User: Which surface of the target does this 91-residue minibinder cover? The target is the molybdopterin synthase sulfur carrier subunit from Actinomycetota.

Target sequence: MQISYYAGAADAAGLETEQLDADQLTVTELIGMLGTLHDGLAPVLTRCSLLVDGQRVDDPEELISAGSRIDVLPPFAGG

Starting binder sequence: DERRRRFARLLAEFKNLEEQAEELIQLFIQIDEEEAAKKFERIAQIAKLIIKEIEQIRNDIDEKDLEILAKLLEELKEEMEEVFEEYKEQQ

Expert: Binder helices 2 and 3 lie across the target's strands and adjoining loops. They cover a hydrophobic patch of Y6, A7, L51, L73, P74 and F76, bordered by charged R56, R69 and D71. Every structure and outcome here is computed, and none comes from an assay.

User: Binder D65 hydrogen-bonds to the backbone of target A77 and G78, L69 packs on target F76, and E75 touches target Y6 and bonds to the A7 backbone. If we make D65N, L69H and E75H, do we lose predicted affinity?

Expert: Yes, it falls sharply, and no reliable binding arrangement emerges. Histidine may fit poorly against these aromatic rings, but the three mutations cannot be separated.

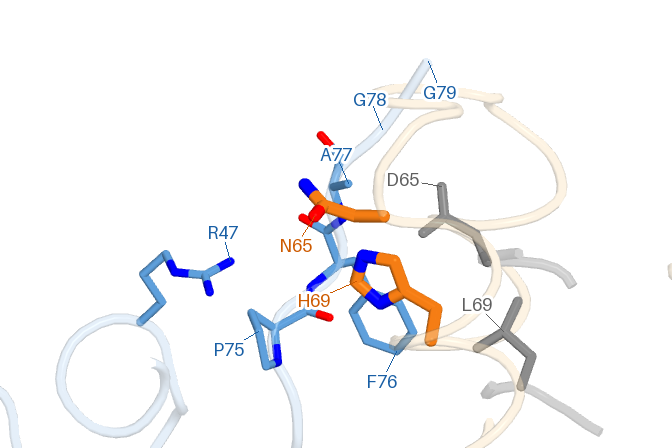
D65N and L69H, overlaid on the earlier pose near target F76, A77 and G78, with old side chains gray, new ones orange and target residues blue. In every panel, a dashed line is a polar contact in that particular model; the text goes by what most predictions agree on, which may be fewer bonds.

User: Binder R42 forms a salt bridge with target D71, bonds to Y6 and lies against R69. If we introduce R42S with E75V, which replaces that partner of target Y6 and A7, should we expect improvement?

Expert: No, expect a steep decline, with no dependable placement on the target. Serine cannot form the salt bridge and valine has no side-chain hydrogen bonds, so two polar anchors probably go at once.

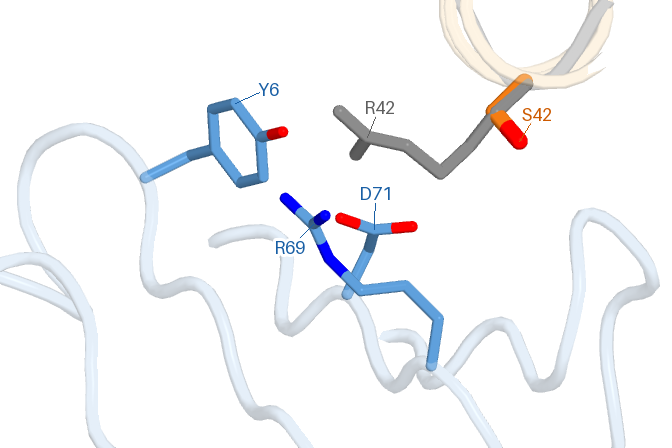
R42S, overlaid on the earlier pose near target Y6, R69 and D71.

User: Binder L49 rests on target L51 and R56, and L72 on target Y6, A7, P74 and F76. Would L49D with L72Y disrupt binding?

Expert: Yes, predicted binding is severely disrupted, and the binder's position becomes uncertain. Aspartate likely puts charge against a hydrophobic surface, while tyrosine may crowd the leucine's niche.

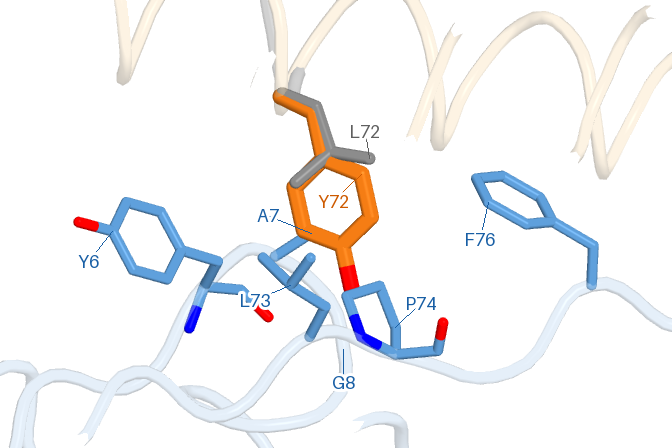
L72Y, overlaid on the earlier pose near target Y6, A7, P74 and F76.

User: Binder D65 and E75 both bond to target backbone, while E82 has no steady contact. What do D65L, E75Q and E82R do to the strength of the complex?

Expert: They strengthen it in the prediction, making this the best design so far. Binder Q75 bonds to the backbone of both target Y5 and A7 and still packs on Y6. An amide can donate as well as accept hydrogen bonds, which may help, though it is not tested alone. Binder L65 only grazes target F76, R82 stays free, and D60 lets go of the target's tail.

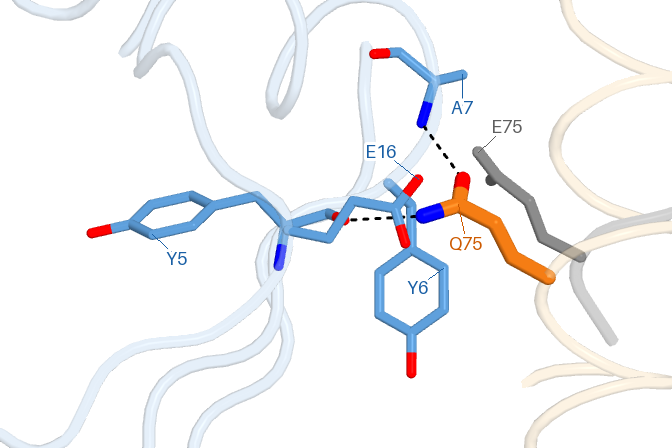
E75Q beside target Y5, Y6 and A7.

User: Binder E53 now pairs with target R56 and touches F76, and L72 retains its hydrophobic niche. Is the E53D and L72S variant worth pursuing?

Expert: No, it is predicted to bind worse. Binder D53 bonds to the target F76 backbone but loses the salt bridge, and S72 keeps only F76 of the leucine's partners. Both side chains are probably too short.

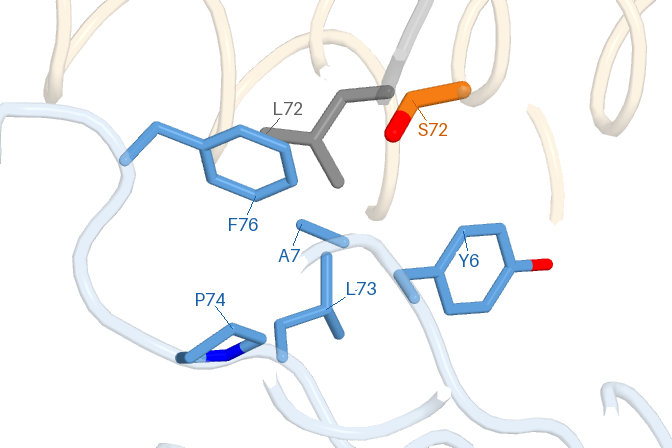
L72S beside target Y6, A7, P74 and F76.

User: Binder I46 packs on target D71 and L73, and L72 on target Y6, A7, P74 and F76. If we make I46V and L72F, does predicted affinity drop?

Expert: Yes, steeply, leaving no trustworthy model of the complex. Both remain hydrophobic, so shape seems to matter: valine may leave a gap, or phenylalanine may be too bulky.

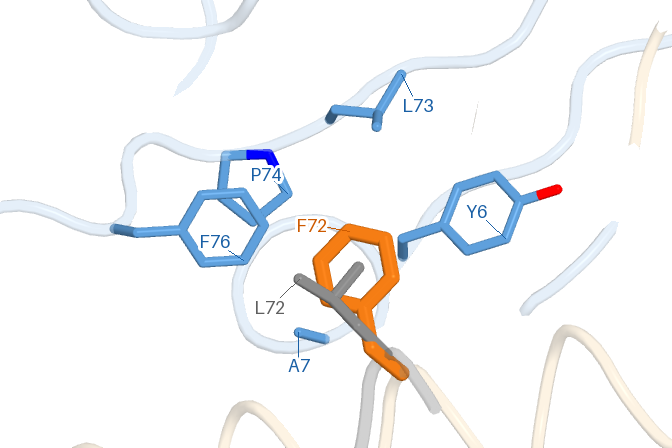
L72F beside target Y6, L73, P74 and F76.

User: Binder L49 touches target L51 and L73, and D60 has no lasting partner. With L49F and D60T, should we expect a better binder?

Expert: Yes, improvement is expected, and this becomes the best design so far. Binder F49 spans target S49, L51, R56 and L73, while T60 makes no steady contact. The broader ring plausibly covers this surface more fully, although the loop mutation could contribute.

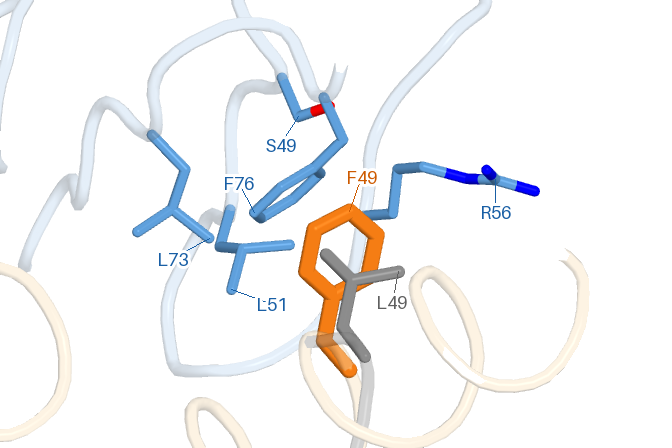
L49F beside target S49, L51, R56 and L73.

User: Binder R42 still contacts target Y6, R69 and D71, and I68 packs on target F76. Would R42E with I68V disrupt binding?

Expert: Yes, badly in the prediction, and the binder shifts position. Its V68 still reaches target F76, but E42 loses the D71 salt bridge and sits near the target's negative D53. The charge reversal is the likelier cause.

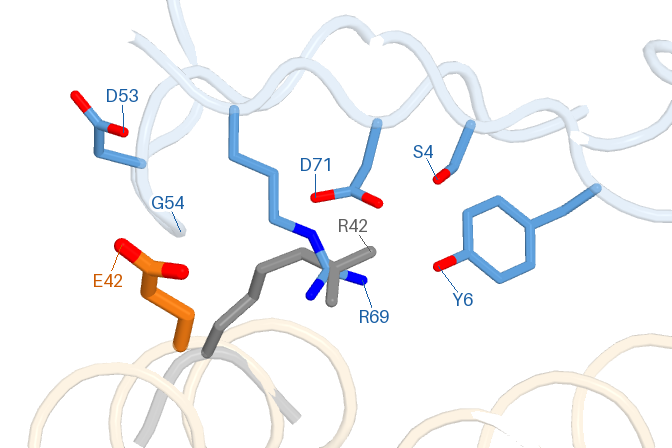
R42E beside target D53, R69 and D71.

User: Binder I50 lies against target F76, and K71 against target A7. What do I50A and K71V do to the complex?

Expert: They are predicted to weaken it. Both new residues keep those partners, but binder L72 loses target A7 and P74. Smaller side chains may give the neighboring packing less support.

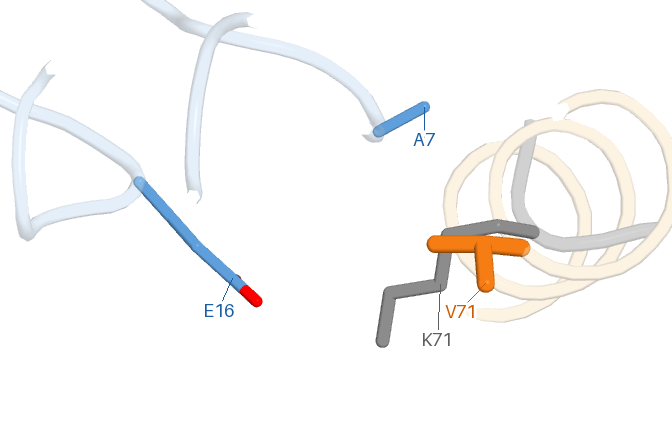
K71V beside target A7 and E16.

User: Binder Q45 packs on target G54, and L65 just brushes target F76. Is a variant with Q45S and L65Q worth pursuing?

Expert: No, its computed binding is worse. Binder S45 still meets target G54, and Q65 packs on target F76 and bonds to its backbone. These contacts do not explain the decline.

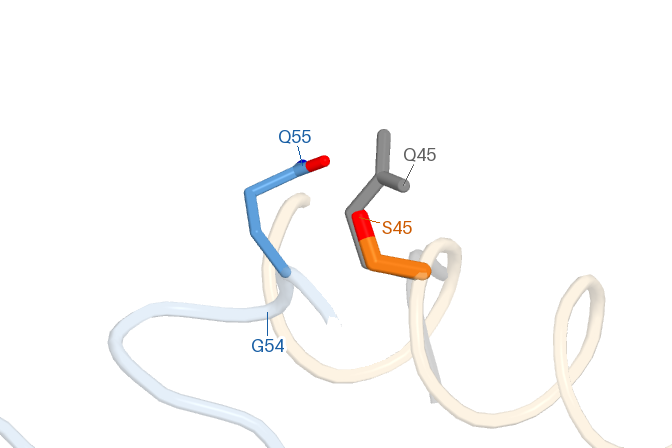
Q45S beside target G54 and Q55.

User: Binder I54 packs on target F76, and D62 grazes target G79. If we make I54Y and D62T, do we lose predicted affinity?

Expert: No, it stays about the same, and the mutations are not kept. Binder Y54 packs on target F76 and T62 is free, while binder L69 and L72 lose F76. The tyrosine may simply trade one set of contacts for another.

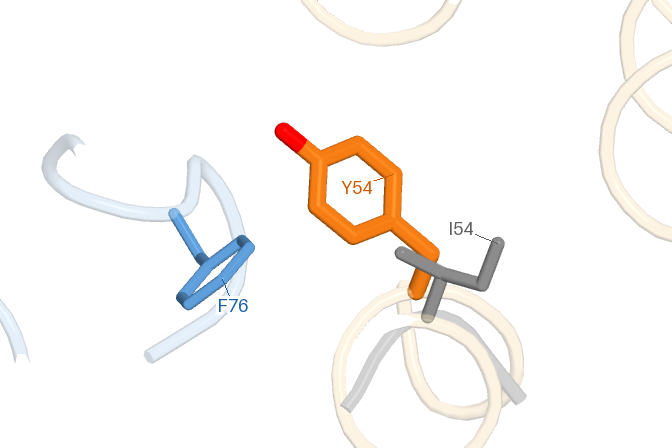
I54Y beside target F76.

User: Binder Q45 rests on target G54, and E79 by now scarcely touches target R69. If we introduce Q45G and E79Q, should we expect improvement?

Expert: Yes, the prediction improves, giving a new best design so far. Binder G45 lightly touches target L51 and G54, Q79 brushes target S4 and Y6, and R42 gains packing on target D53. Glycine usually destabilizes helices, but here it may let the helix settle closer. Neither mutation is tested alone.

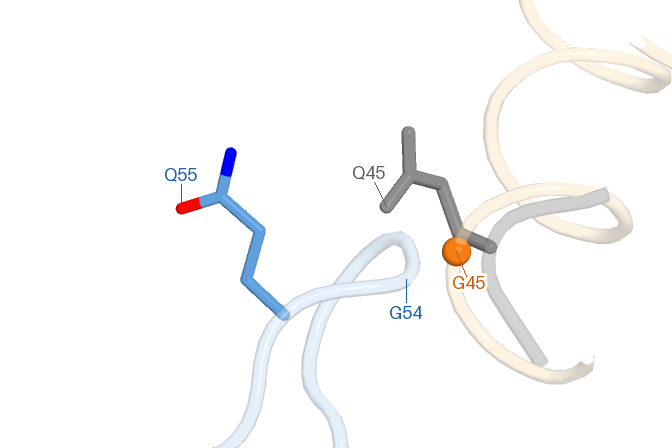
Q45G beside target G54 and Q55.

User: Binder I61 has no steady contact, and L72 packs on target Y6, P74 and F76. Would I61A with L72Q disrupt binding?

Expert: Yes, the predicted loss is large. Binder A61 stays clear of the target, Q72 only skims target Y6, A7 and F76, and binder E53 loses its salt bridge to target R56. A polar amide probably cannot replace leucine in this hydrophobic niche.

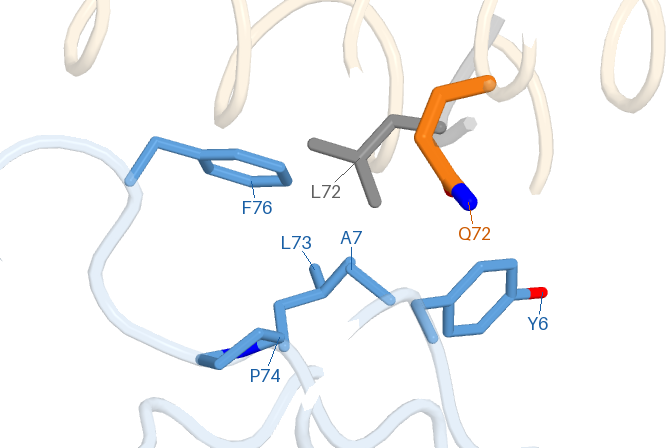
L72Q beside target Y6, P74 and F76.

User: Binder I46 packs on target L51, D71 and L73, and L76 grazes target Y6. What do I46T and L76I do to the complex?

Expert: They weaken it in the model. Binder T46 keeps target L51 and bonds to D71 but loses L73, while I76 still grazes target Y6. The hydrogen bond may not repay the lost hydrophobic packing, or isoleucine may disturb helix 3.

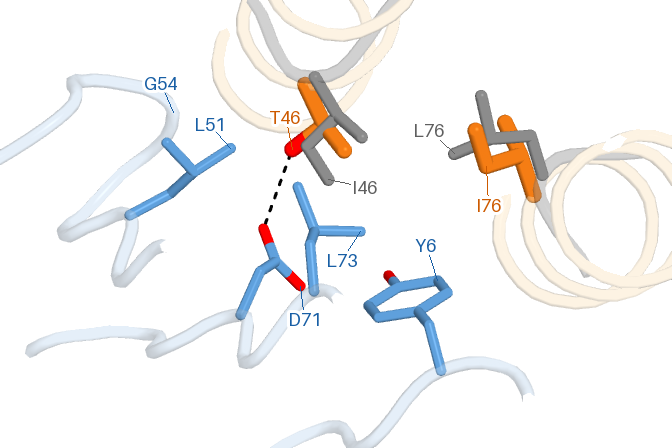
I46T and L76I beside target Y6, L51, D71 and L73.

User: Binder L65 and L69 both now pack on target F76. Is the L65E and L69T variant worth pursuing?

Expert: Yes, it is predicted to bind better and becomes the best design so far. Binder E65 still packs on target F76, while T69 hardly reaches it. Farther along, binder Q79 packs on target Y6 and E86 forms a salt bridge with target R69. A small adjustment of helix 3 may account for the gain.

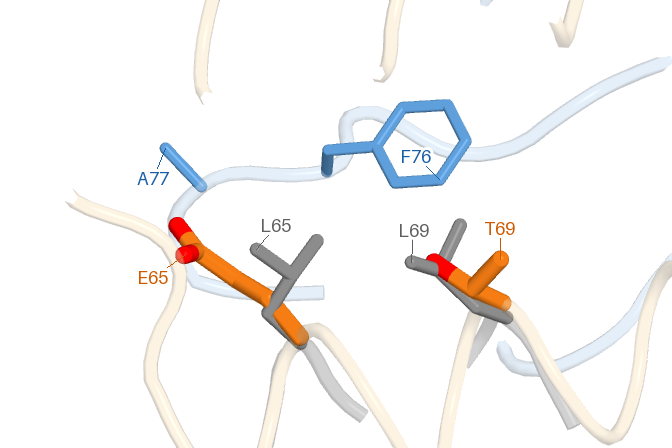
L65E and L69T beside target F76 and A77.

User: Binder G45 brushes target L51 and G54, and I46 packs on target L51 and D71. If we make G45S and I46R, do we lose predicted affinity?

Expert: Yes, a great deal. Binder S45 grazes target G54, and R46 bonds to target Y6 and pairs with D71, but binder R42 loses its own D71 salt bridge. The arginines appear to compete for one partner, and packing at position 46 on target L51 is lost too.

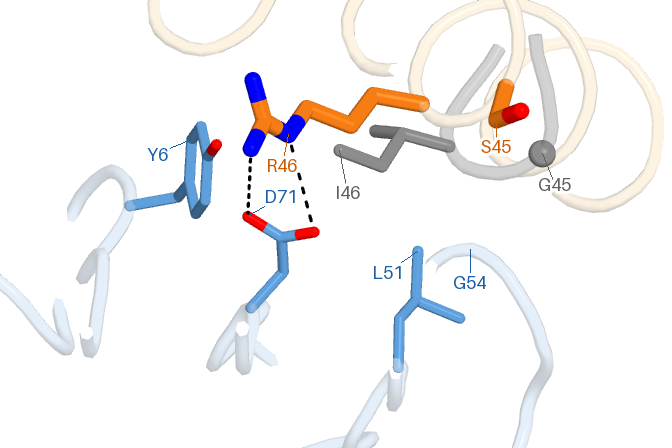
I46R and G45S beside target Y6, L51, G54 and D71.

User: Neither binder Q20, in helix 1, nor L76 holds a steady target contact. With Q20A and L76I, should we expect improvement?

Expert: No, expect a large decline. Binder A20 stays away from the target, but the binder shifts so that I76 packs on target Y6, A7, L73, P74 and F76, while L72 loses Y6. Isoleucine seems to take over the leucine's niche in a less favorable alignment, though Q20A may contribute.

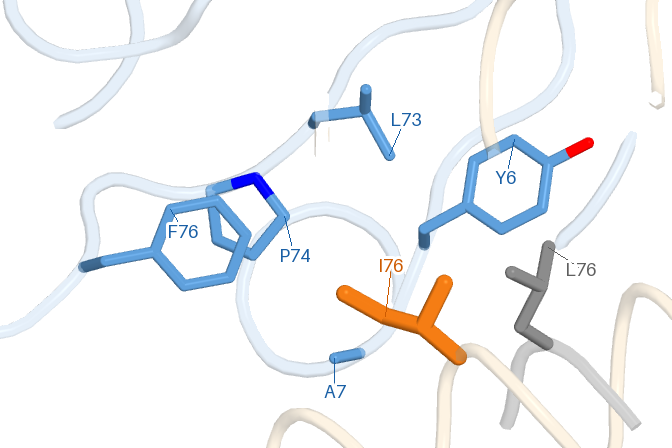
L76I near target Y6, A7, L73, P74 and F76, with the old binder overlaid on the new pose.

User: Which design is best overall?

Expert: The one carrying Q45G, L49F, D60T, D65E, L69T, E75Q, E79Q and E82R. It is predicted to bind far better than the start, with a confidently modelled interface.

Final binder sequence: DERRRRFARLLAEFKNLEEQAEELIQLFIQIDEEEAAKKFERIAGIAKFIIKEIEQIRNTIDEKELEITAKLLEQLKEQMERVFEEYKEQQ

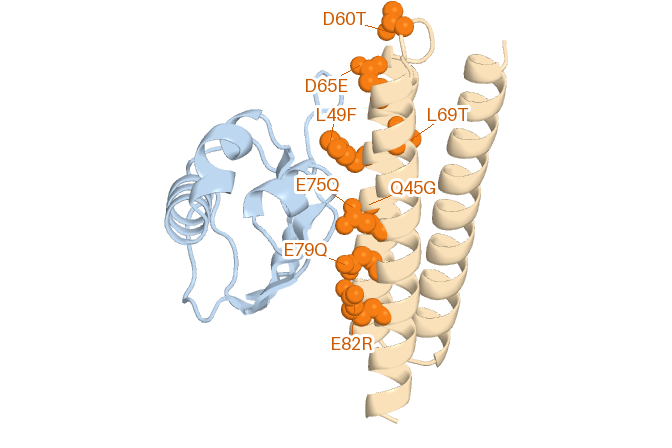
The final complex, with the target pale blue, the binder pale orange and side chains that differ from the start as orange spheres.

User: What does this target want from a binder?

Expert: The predictions favor a closely fitted hydrophobic center: binder L72 against target Y6, P74 and F76, I46 against target L51, and F49 across target L51, R56 and L73. Binder I50, I54 and I57 extend that packing over target L73 and F76, and glycine suits position 45 opposite target G54.

Around the center, they favor binder R42 paired with target D71, E53 with target R56, and E86 with target R69. Glutamine suits position 75, bonding to the backbone of target Y5 and A7, and position 79 beside target Y6. Binder positions 65 and 69 tolerate polar side chains.

They disfavor replacing binder L72, I46 or R42, and putting aspartate at 49, serine at 45 or isoleucine at 76. Every variant combines mutations, so these preferences remain inferences, firmest where several variants agree, as at positions 46 and 72.